Designing an antibody Fv against a GrxA family glutaredoxin

A protein surface that mixes charged, polar and greasy groups poses a problem of exchange: whatever a binder covers must give up its water and receive a suitable partner in return. The site considered here, on a GrxA family glutaredoxin from Pseudomonadota, spread such a mixture across helices and neighbouring loops. All structures and effects described were computed by a predictive model rather than measured, and real binding may differ.

Target sequence: MKITIYGKDSCSYCKRAVELAKQLKSQGHGDYEYIDIVEAGIDAAALGELVGKQVRTVPQIFVEGEPIGGYTELAIFASIQ

Starting Fv: VH: QVQLVQSGAEVKKPGASVKVSCKASGYIFLVYYMEWVRQAPRQGLEWMGEISPLTGITRLNQKFKDRVTMTRDTSTSTVYMELSSLRSEDTAVYYCARDDADLGFDYWGQGTLVTVSS VL: DIVMTQTPLSLSVTPGQPASISCRSSQSDGDSSLDNRLYWYLHKPGQPPQLLIYEISNRASGVPDRFSGSGSGTDFTLKISRVEAEDVGVYYCMQAGKDPYTFGGGTKVEIK

Predicted starting complex, target first:
């Protein structure tokens, strides 16, 4: 399983998502990558194209290439693993 | 329905510790961070820190980091905030609040008055 | 830490008249189109704070449409189009974009 997190270093909710993804990895549930949107030059419009709808916040999280939303959705996913 | 129920009021002397509990119900306890916010008399709201019920990981306001411990008990859906080395300026109402990552602090406990007096 | 400065400190409003509360942050967190974690709370005496506005301009469930939020960058505003008796209390803005989360100093709204 592959988790992709689009976020910013300063974002508290992005830090939550990364912490949870690290825990999932340590439990053998898969791997993750983190994409810093500032470093990558990804603005809200570009991120919305990747997600398939308008986005207003980070993080934006993908599991196996499918957008699942933000931290809350990742936490729901993790709670049933 | 979502409910956060806190432990009752406490009176403490300077130098003591207090431990406030917050029992959650009506939602999936593990999914939402729990926040702690306090308000001293005639003052504003002050964020103290947060805990993930899922991982137990905390982030604490540096102002309190040496004096605050936050824990949780997943079997009872309860979080705890302990403040040590109490001073008179720690007299405040202490609130727990659920943090929905989209909505913010959407549900709050009823508050726990902690009075520190000699 | 991001300092949230609210003005005015208090308002005394005739029922049915508008009110406007300003909140200014000491810094902006990069691209504001993706960092909209600015919230408004109402704290009535004897009750816990209640969420009014999330993400700058969205009303929480059950919040009347006389409340509106706006702003961008470092300047944010809460407006009450017609103040009612039930709106009395202290209003706080909060930022949750950066750790630590910080509240404004509060604005007390009273009926004249």
């Amino acid at each position: 399983m592959k988790i992709t997190i689009y976020g910013k270093d300063s974002c508290s909710y992005c830090k939550r998502a990364v912490e949870l993804a690290k825990q999932l990895k340590s439990q053998g549930h898969g791997d993750y990558e983190y994409i810093d949107i500032v470093e990558a030059g990804i603005d809200a419009a570009a991120l919305g194209e990747l997600v398939g709808k308008q986005v207003r916040t980070v993080p934006q999280i993908f599991v196996e290439g499918e957008p699942i939303g933000g931290y809350t959705e990742l936490a729901i996913f993790a709670s049933i693993q | 329905q979502v409910q956060l129920v806190q432990s009752g009021a406490e009176v403490k002397k300077p130098g003591a510790s207090v431990k406030v509990s917050c029992k959650a119900s009506g939602y999936i306890f593990l999914v939402y961070y729990m926040e702690w916010v306090r308000q001293a008399p005639r003052q504003g709201l002050e964020w103290m820190g947060e805990i993930s019920p899922l991982t137990g990981i905390t982030r604490l306001n540096q102002k309190f980091k040496d004096r605050v411990t936050m824990t949780r008990d997943t079997s009872t859906s309860t979080v705890y905030m302990e403040l040590s080395s109490l001073r008179s300026e720690d007299t405040a109402v202490y609130y727990c609040a659920r943090d929905d990552a989209d909505l913010g602090f959407d549900y709050w406990g009823q508050g726990t008055l902690v009075t520190v007096s000699s | 830490d991001i300092v949230m400065t609210q003005t005015p400190l208090s308002l005394s409003v005739t029922p049915g008249q508008p009110a406007s509360i300003s909140c200014r942050s000491s810094q902006s967190d990069g691209d504001s189109s993706l960092d909209n974690r600015l919230y408004w709370y109402l704290h009535k005496p004897g009750q816990p704070p209640q969420l009014l506005i999330y993400e700058i301009s969205n009303r929480a469930s059950g919040v009347p449409d006389r409340f509106s939020g706006s702003g961008s960058g470092t300047d944010f505003t809460l407006k009450i189009s017609r103040v009612e008796a039930e709106d009395v209390g202290v209003y706080y803005c909060m930022q949750a974009g950066k750790d630590p989360y910080t509240f404004g100093g509060g604005t007390k709204v009273e009926i004249k």

Numbering is sequential along each chain. Antibody residues are marked heavy or light, and unmarked residues belong to the target. At each step a script mutated the incumbent, the best design so far, and mutations were carried forward only if the variant improved on it.

In step 1, heavy R59->D/D99->W reduced predicted target engagement relative to the starting design. Heavy R59 had hydrogen-bonded to the S12 backbone but lay near the like charge of R16, with which the new aspartate formed a salt bridge. Meanwhile tryptophan in CDR-H3 kept the contacts of heavy D99 with Y13 and gave up its salt bridge to R16. One ion pair thus replaced another while light N36 and light R37 lost contacts, which may explain the net cost.

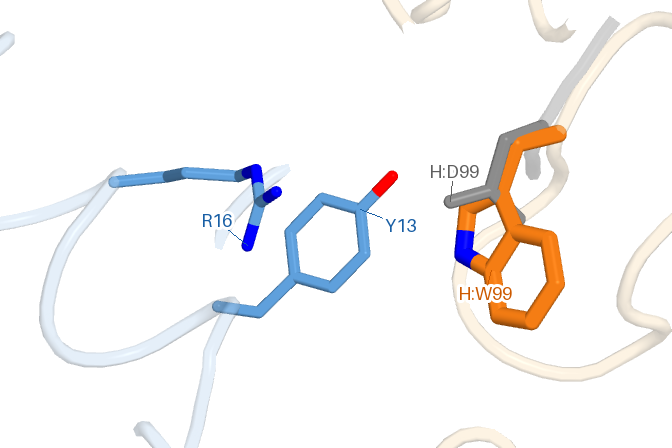
Heavy D99->W beside Y13 and R16, with the old side chain gray, the new one orange and target residues blue. In every panel, a dashed line is a polar contact in that particular model; the text goes by what most predictions agree on, which may be fewer bonds.

Upon light L34->K/R37->S in step 2, the complex was predicted to form less readily. In CDR-L1, the leucine had rested against A44, V55 and R56, while the arginine lay against Y13 and T57 and hydrogen-bonded to the V58 backbone. Both replacements only grazed S10, and the pose shifted, suggesting that this loop helped to seat the antibody.

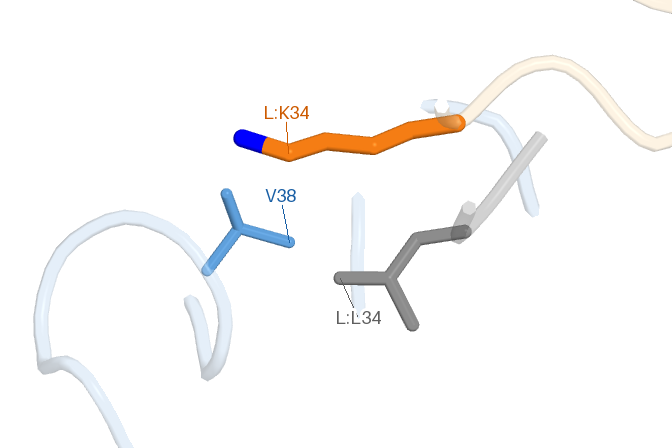
Light L34->K with target V38, the old binder laid onto the new pose.

The light R37->K variant of step 3 was expected to bind less avidly than the incumbent. Lysine preserved the charge and the contact with Y13, but not those with T57 or the V58 backbone. Positive charge alone was apparently no substitute for the reach and hydrogen bonding of arginine.

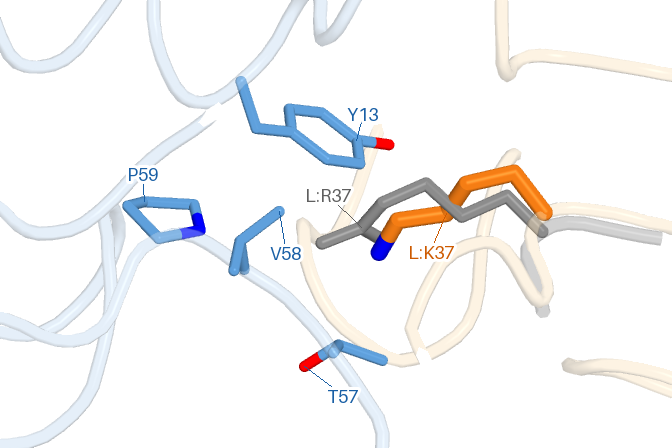
Light R37->K with target Y13, T57, V58 and P59.

In step 4, heavy E50->Q/T55->W made for a far worse predicted binder. Glutamine reduced a salt bridge with R16 to a neutral hydrogen bond. Further along CDR-H2, tryptophan spread over L20, Q23 and Q27, where threonine had met only Q23, and heavy I57 moved from E19 to Q23. Lost charge, added bulk or both could have been responsible.

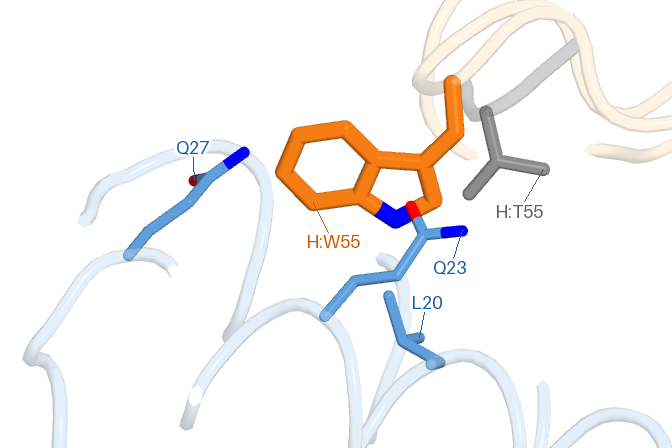
Heavy T55->W with target L20, Q23 and Q27.

The outcome of step 5, light A96->W/Y101->N, was a gain in predicted binding. In CDR-L3, alanine had scarcely reached Y13, whereas tryptophan lay against S12 and hydrogen-bonded to it. Asparagine gave up the tyrosine's contacts with S12 and R16, and light D99 gained a salt bridge to K15. The loop seemed to fit better overall, though neither mutation could be credited alone. Both entered the incumbent.

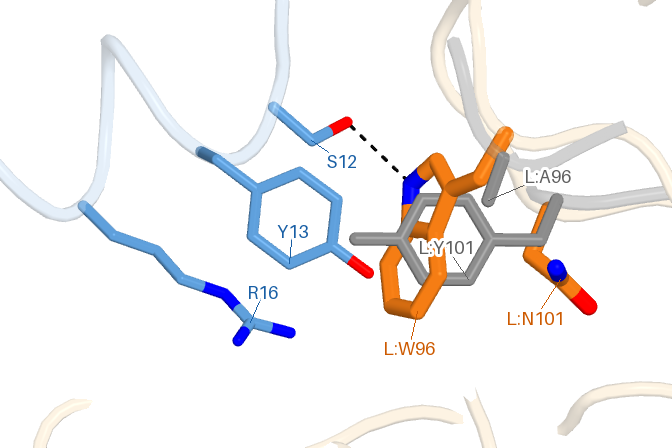
Light A96->W/Y101->N with target S12, Y13 and R16.

In step 6, the heavy E50->Q mutant looked like a setback in the model. The salt bridge to R16 dwindled to a glancing contact. Glutamine is nearly the same size and shape as glutamate, so this single mutation pointed to the negative charge as the useful property.

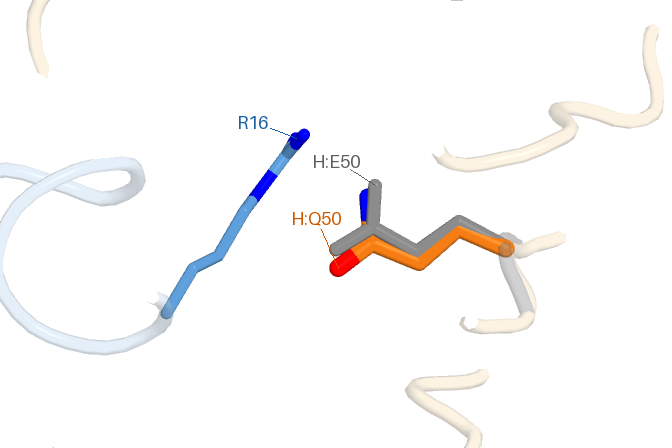
Heavy E50->Q with target R16.

In step 7, heavy A101->Y/light D31->W lowered computed engagement. Alanine had touched only Y13; tyrosine also reached V58, P59 and G70 and hydrogen-bonded to T57 and the P59 backbone. The light-chain tryptophan, however, lost the aspartate's backbone hydrogen bond to K8 and found no lasting partner. That loss may have outweighed the gains, or the tyrosine may itself have fitted poorly.

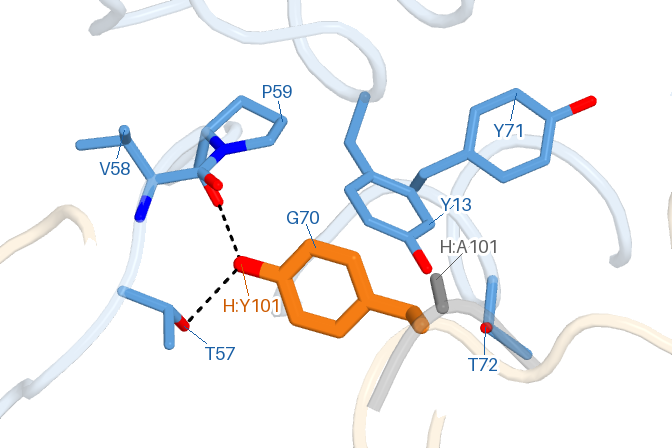
Heavy A101->Y with target Y13, T57, V58, P59 and G70.

With light L34->D in step 8, the modelled complex formed less readily. Leucine had covered A44, L47, V55 and R56, and aspartate left that patch for a salt bridge with K8. An ion pair must pay for shedding water, and this one probably could not make up for the lost nonpolar packing.

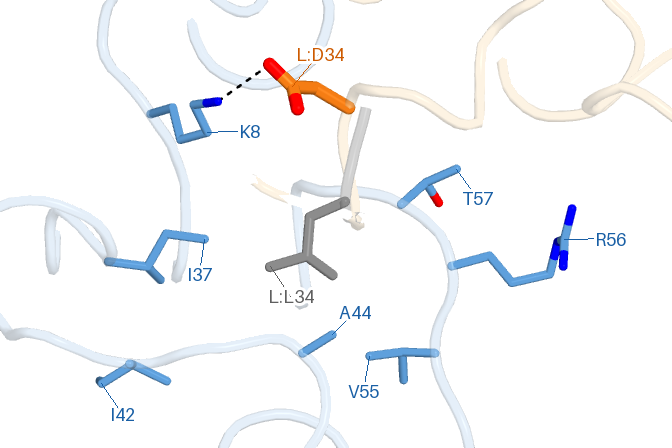
Light L34->D with target K8, A44, V55 and R56.

The heavy A101->P/light K98->Q variant of step 9 was expected to bind more avidly, and became the incumbent. Proline kept the alanine's contact with Y13, and glutamine settled against S10, which lysine had only brushed. Heavy V31 gained T72, heavy L54 gained A75 and S79, and heavy D102 no longer sat near the like charge of E73, although light R37 lost T57. Proline may have stiffened CDR-H3, but its share of the benefit was not isolated.

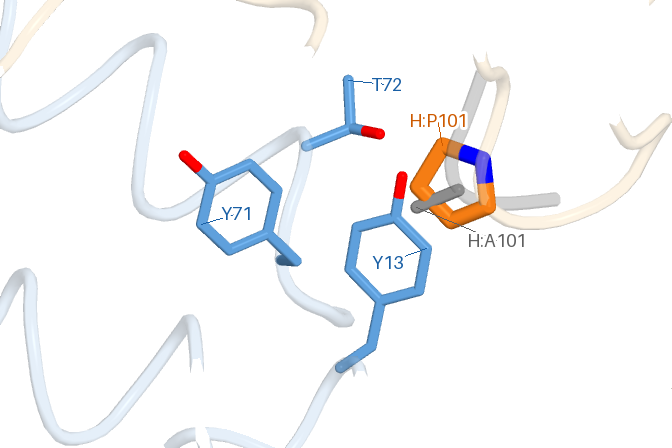
Heavy A101->P with target Y13, Y71 and T72.

In step 10, heavy T55->L/light S32->F gave a poorer binder by prediction. Leucine extended the threonine's contact with Q23 to E19 and L20, while phenylalanine, like the serine before it, found no stable partner. Heavy L54 lost A75 and light L34 lost V55 and T57, so the new packing apparently came at the expense of the old.

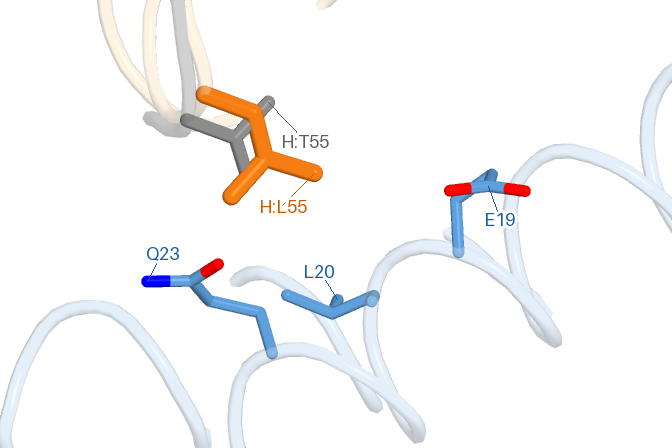
Heavy T55->L with target E19, L20 and Q23.

Step 11, light S33->G/D99->Y, brought a gain in computed binding, and both mutations were kept. Tyrosine lay against S12 and K15, giving up the aspartate's hydrogen bond and salt bridge to them. Glycine, like serine, hardly met the target, but nearby light D35 gained a salt bridge to K8 and a hydrogen bond to the V58 backbone, and light R37 recovered T57. Aromatic packing, a more pliable CDR-L1 or both may have helped.

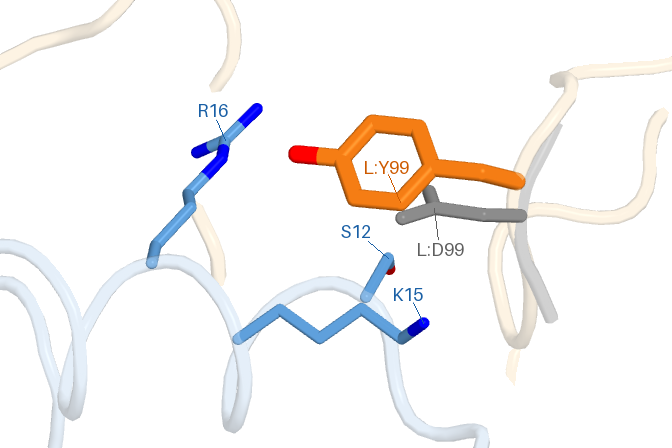
Light D99->Y with target S12, K15 and R16.

In step 12, the light W96->T mutant looked like an improvement in the model and became the incumbent. Threonine kept the backbone hydrogen bond to S12 and the contacts with Y13, but no longer packed against S12. The backbones of light G97, light Q98 and light Y99 now hydrogen-bonded to that serine. Removing the bulky ring probably let CDR-L3 close around it.

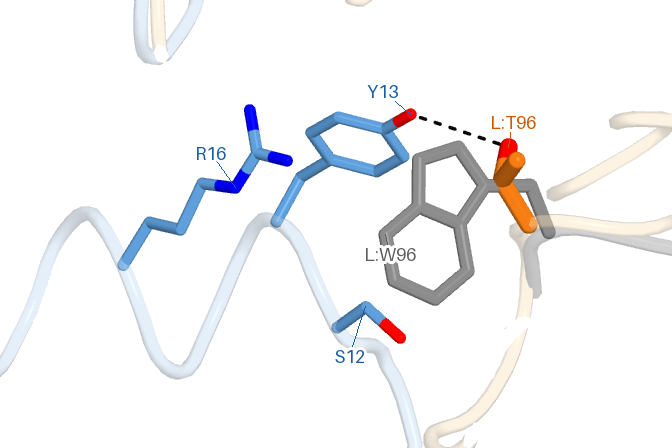
Light W96->T with target S12, Y13 and R16.

In step 13, heavy Y33->M/light N36->L reduced predicted engagement. Methionine in CDR-H1 still lay against R16 and Y71 but lacked the hydroxyl to hydrogen-bond with E19. Leucine lost the asparagine's faint contact with R56. Light D29 replaced light D35 as the ionic partner of K8, and light E55 lost its salt bridge to R56, so either mutation could have carried the cost.

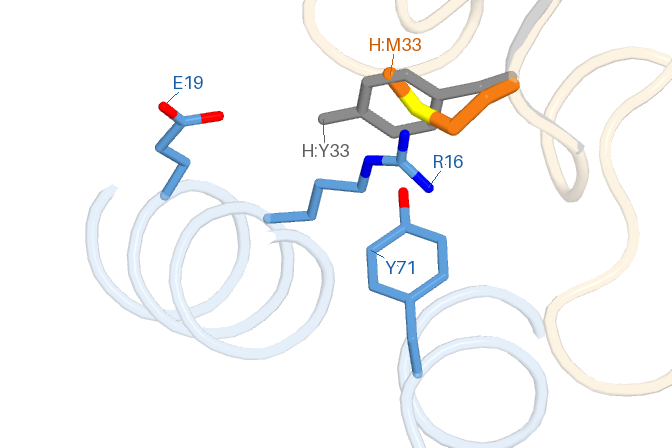
Heavy Y33->M with target R16, E19 and Y71.

Upon heavy E50->M/light N36->M in step 14, the complex was expected to form less readily. The heavy-chain methionine touched R16 but could not pair with its charge. The light-chain methionine lost the marginal contact with R56, and neighbouring CDR-L1 contacts rearranged. The result agreed with step 6, although the light-chain mutation may have contributed.

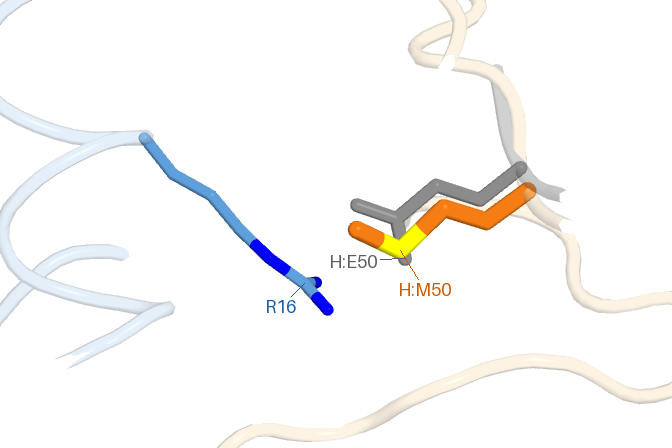
Heavy E50->M with target R16.

The heavy V31->P/light R37->Y variant of step 15 was predicted to bind less avidly than the incumbent. Proline retained the valine's packing against A75 and I76, and tyrosine reproduced the arginine's contacts with Y13, T57 and the V58 backbone. Apart from heavy D102 again approaching E73, the contacts offered little explanation.

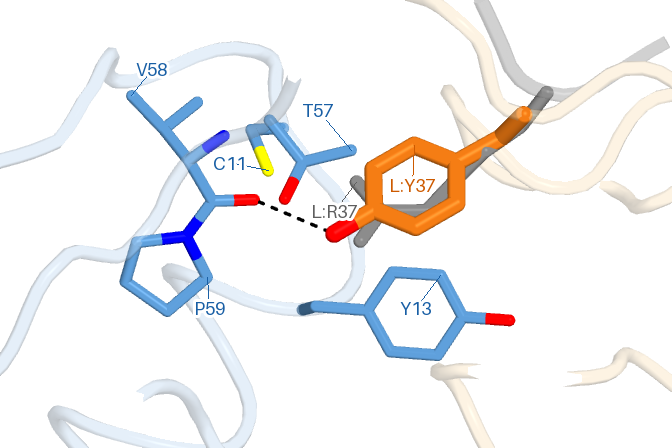
Light R37->Y with target C11, Y13, T57, V58 and P59.

In step 16, light Y99->G made for a worse modelled binder. Tyrosine had covered S12 and K15 and hydrogen-bonded to R16 and, through its backbone, to S12. Glycine merely skimmed S12, and light Q98 also lost its bond there. The side chain therefore seemed both to supply contact and to hold the loop in shape.

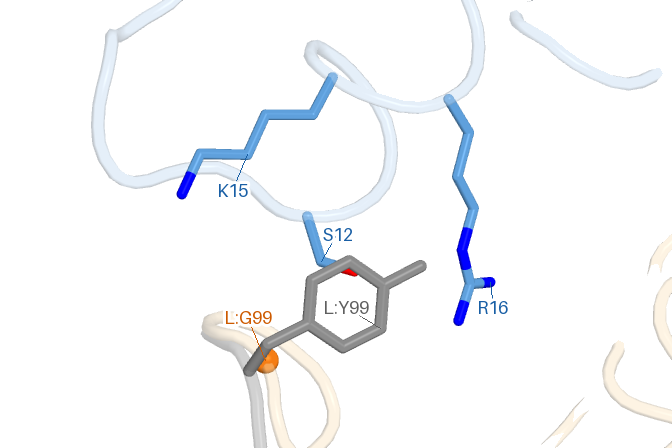
Light Y99->G with target S12, K15 and R16.

The outcome of step 17, heavy Y32->N/Y33->W, was a large loss of predicted binding. Asparagine abandoned the tyrosine's contact with T72. Tryptophan stayed against R16 and Y71 but hydrogen-bonded to Y71 instead of E19. Heavy V31 lost A75, light R37 lost T57 and light T96 lost its hydrogen bond to Y13, suggesting a disturbance that spread across both chains.

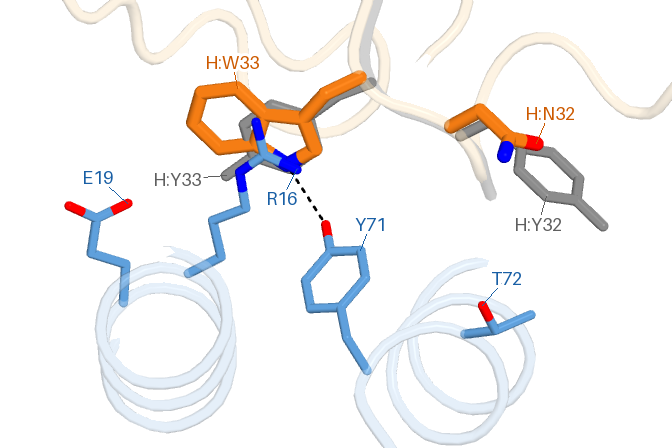
Heavy Y32->N/Y33->W with target R16, E19, Y71 and T72.

In step 18, the heavy D102->Y mutant looked like a move backward in the model. Aspartate had only brushed R56, whereas tyrosine rested on T57. Light R37 lost T57, light D35 its salt bridge to K8 and light T96 its hydrogen bond to Y13. The ring may have competed for space that the light chain already used.

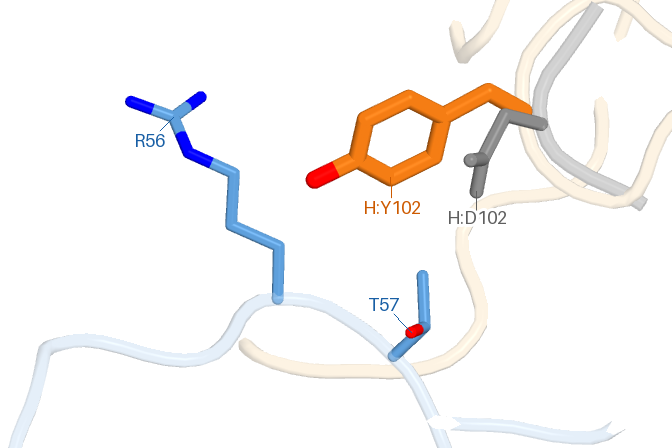
Heavy D102->Y with target R56 and T57.

The best design overall was the incumbent from step 12, carrying heavy A101->P and light S33->G/A96->T/K98->Q/D99->Y/Y101->N. It was predicted to be a far better binder than the start, and its interface was modelled with confidence.

Final Fv: VH: QVQLVQSGAEVKKPGASVKVSCKASGYIFLVYYMEWVRQAPRQGLEWMGEISPLTGITRLNQKFKDRVTMTRDTSTSTVYMELSSLRSEDTAVYYCARDDPDLGFDYWGQGTLVTVSS VL: DIVMTQTPLSLSVTPGQPASISCRSSQSDGDSGLDNRLYWYLHKPGQPPQLLIYEISNRASGVPDRFSGSGSGTDFTLKISRVEAEDVGVYYCMQTGQYPNTFGGGTKVEIK

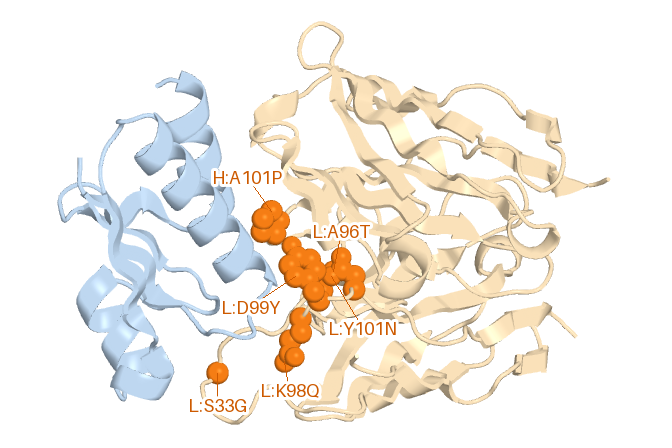
The whole final complex, with the target pale blue, the binder pale orange and side chains that differ from the start as orange spheres.

Taken together, the predictions favored an acidic pocket for R16, built from heavy E35, heavy E50 and heavy D99, with the clearest evidence for heavy E50. Around S12 they favored a close-fitting CDR-L3 backbone, with threonine rather than tryptophan at light 96 and tyrosine at light 99. Near the target loop from V55 to V58 they preferred nonpolar leucine at light 34 and arginine at light 37, which also joined heavy P101 against Y13. The tyrosines at heavy 32 and 33, facing T72, Y71 and E19, seemed worth keeping, though they were changed only in paired mutations. The predictions argued against neutralizing heavy E50, charging light L34 or stripping light Y99 of its side chain. Variants with larger residues at heavy 55 or tyrosine at heavy 101 or 102 also fared worse in the model, gaining local contacts while others were lost.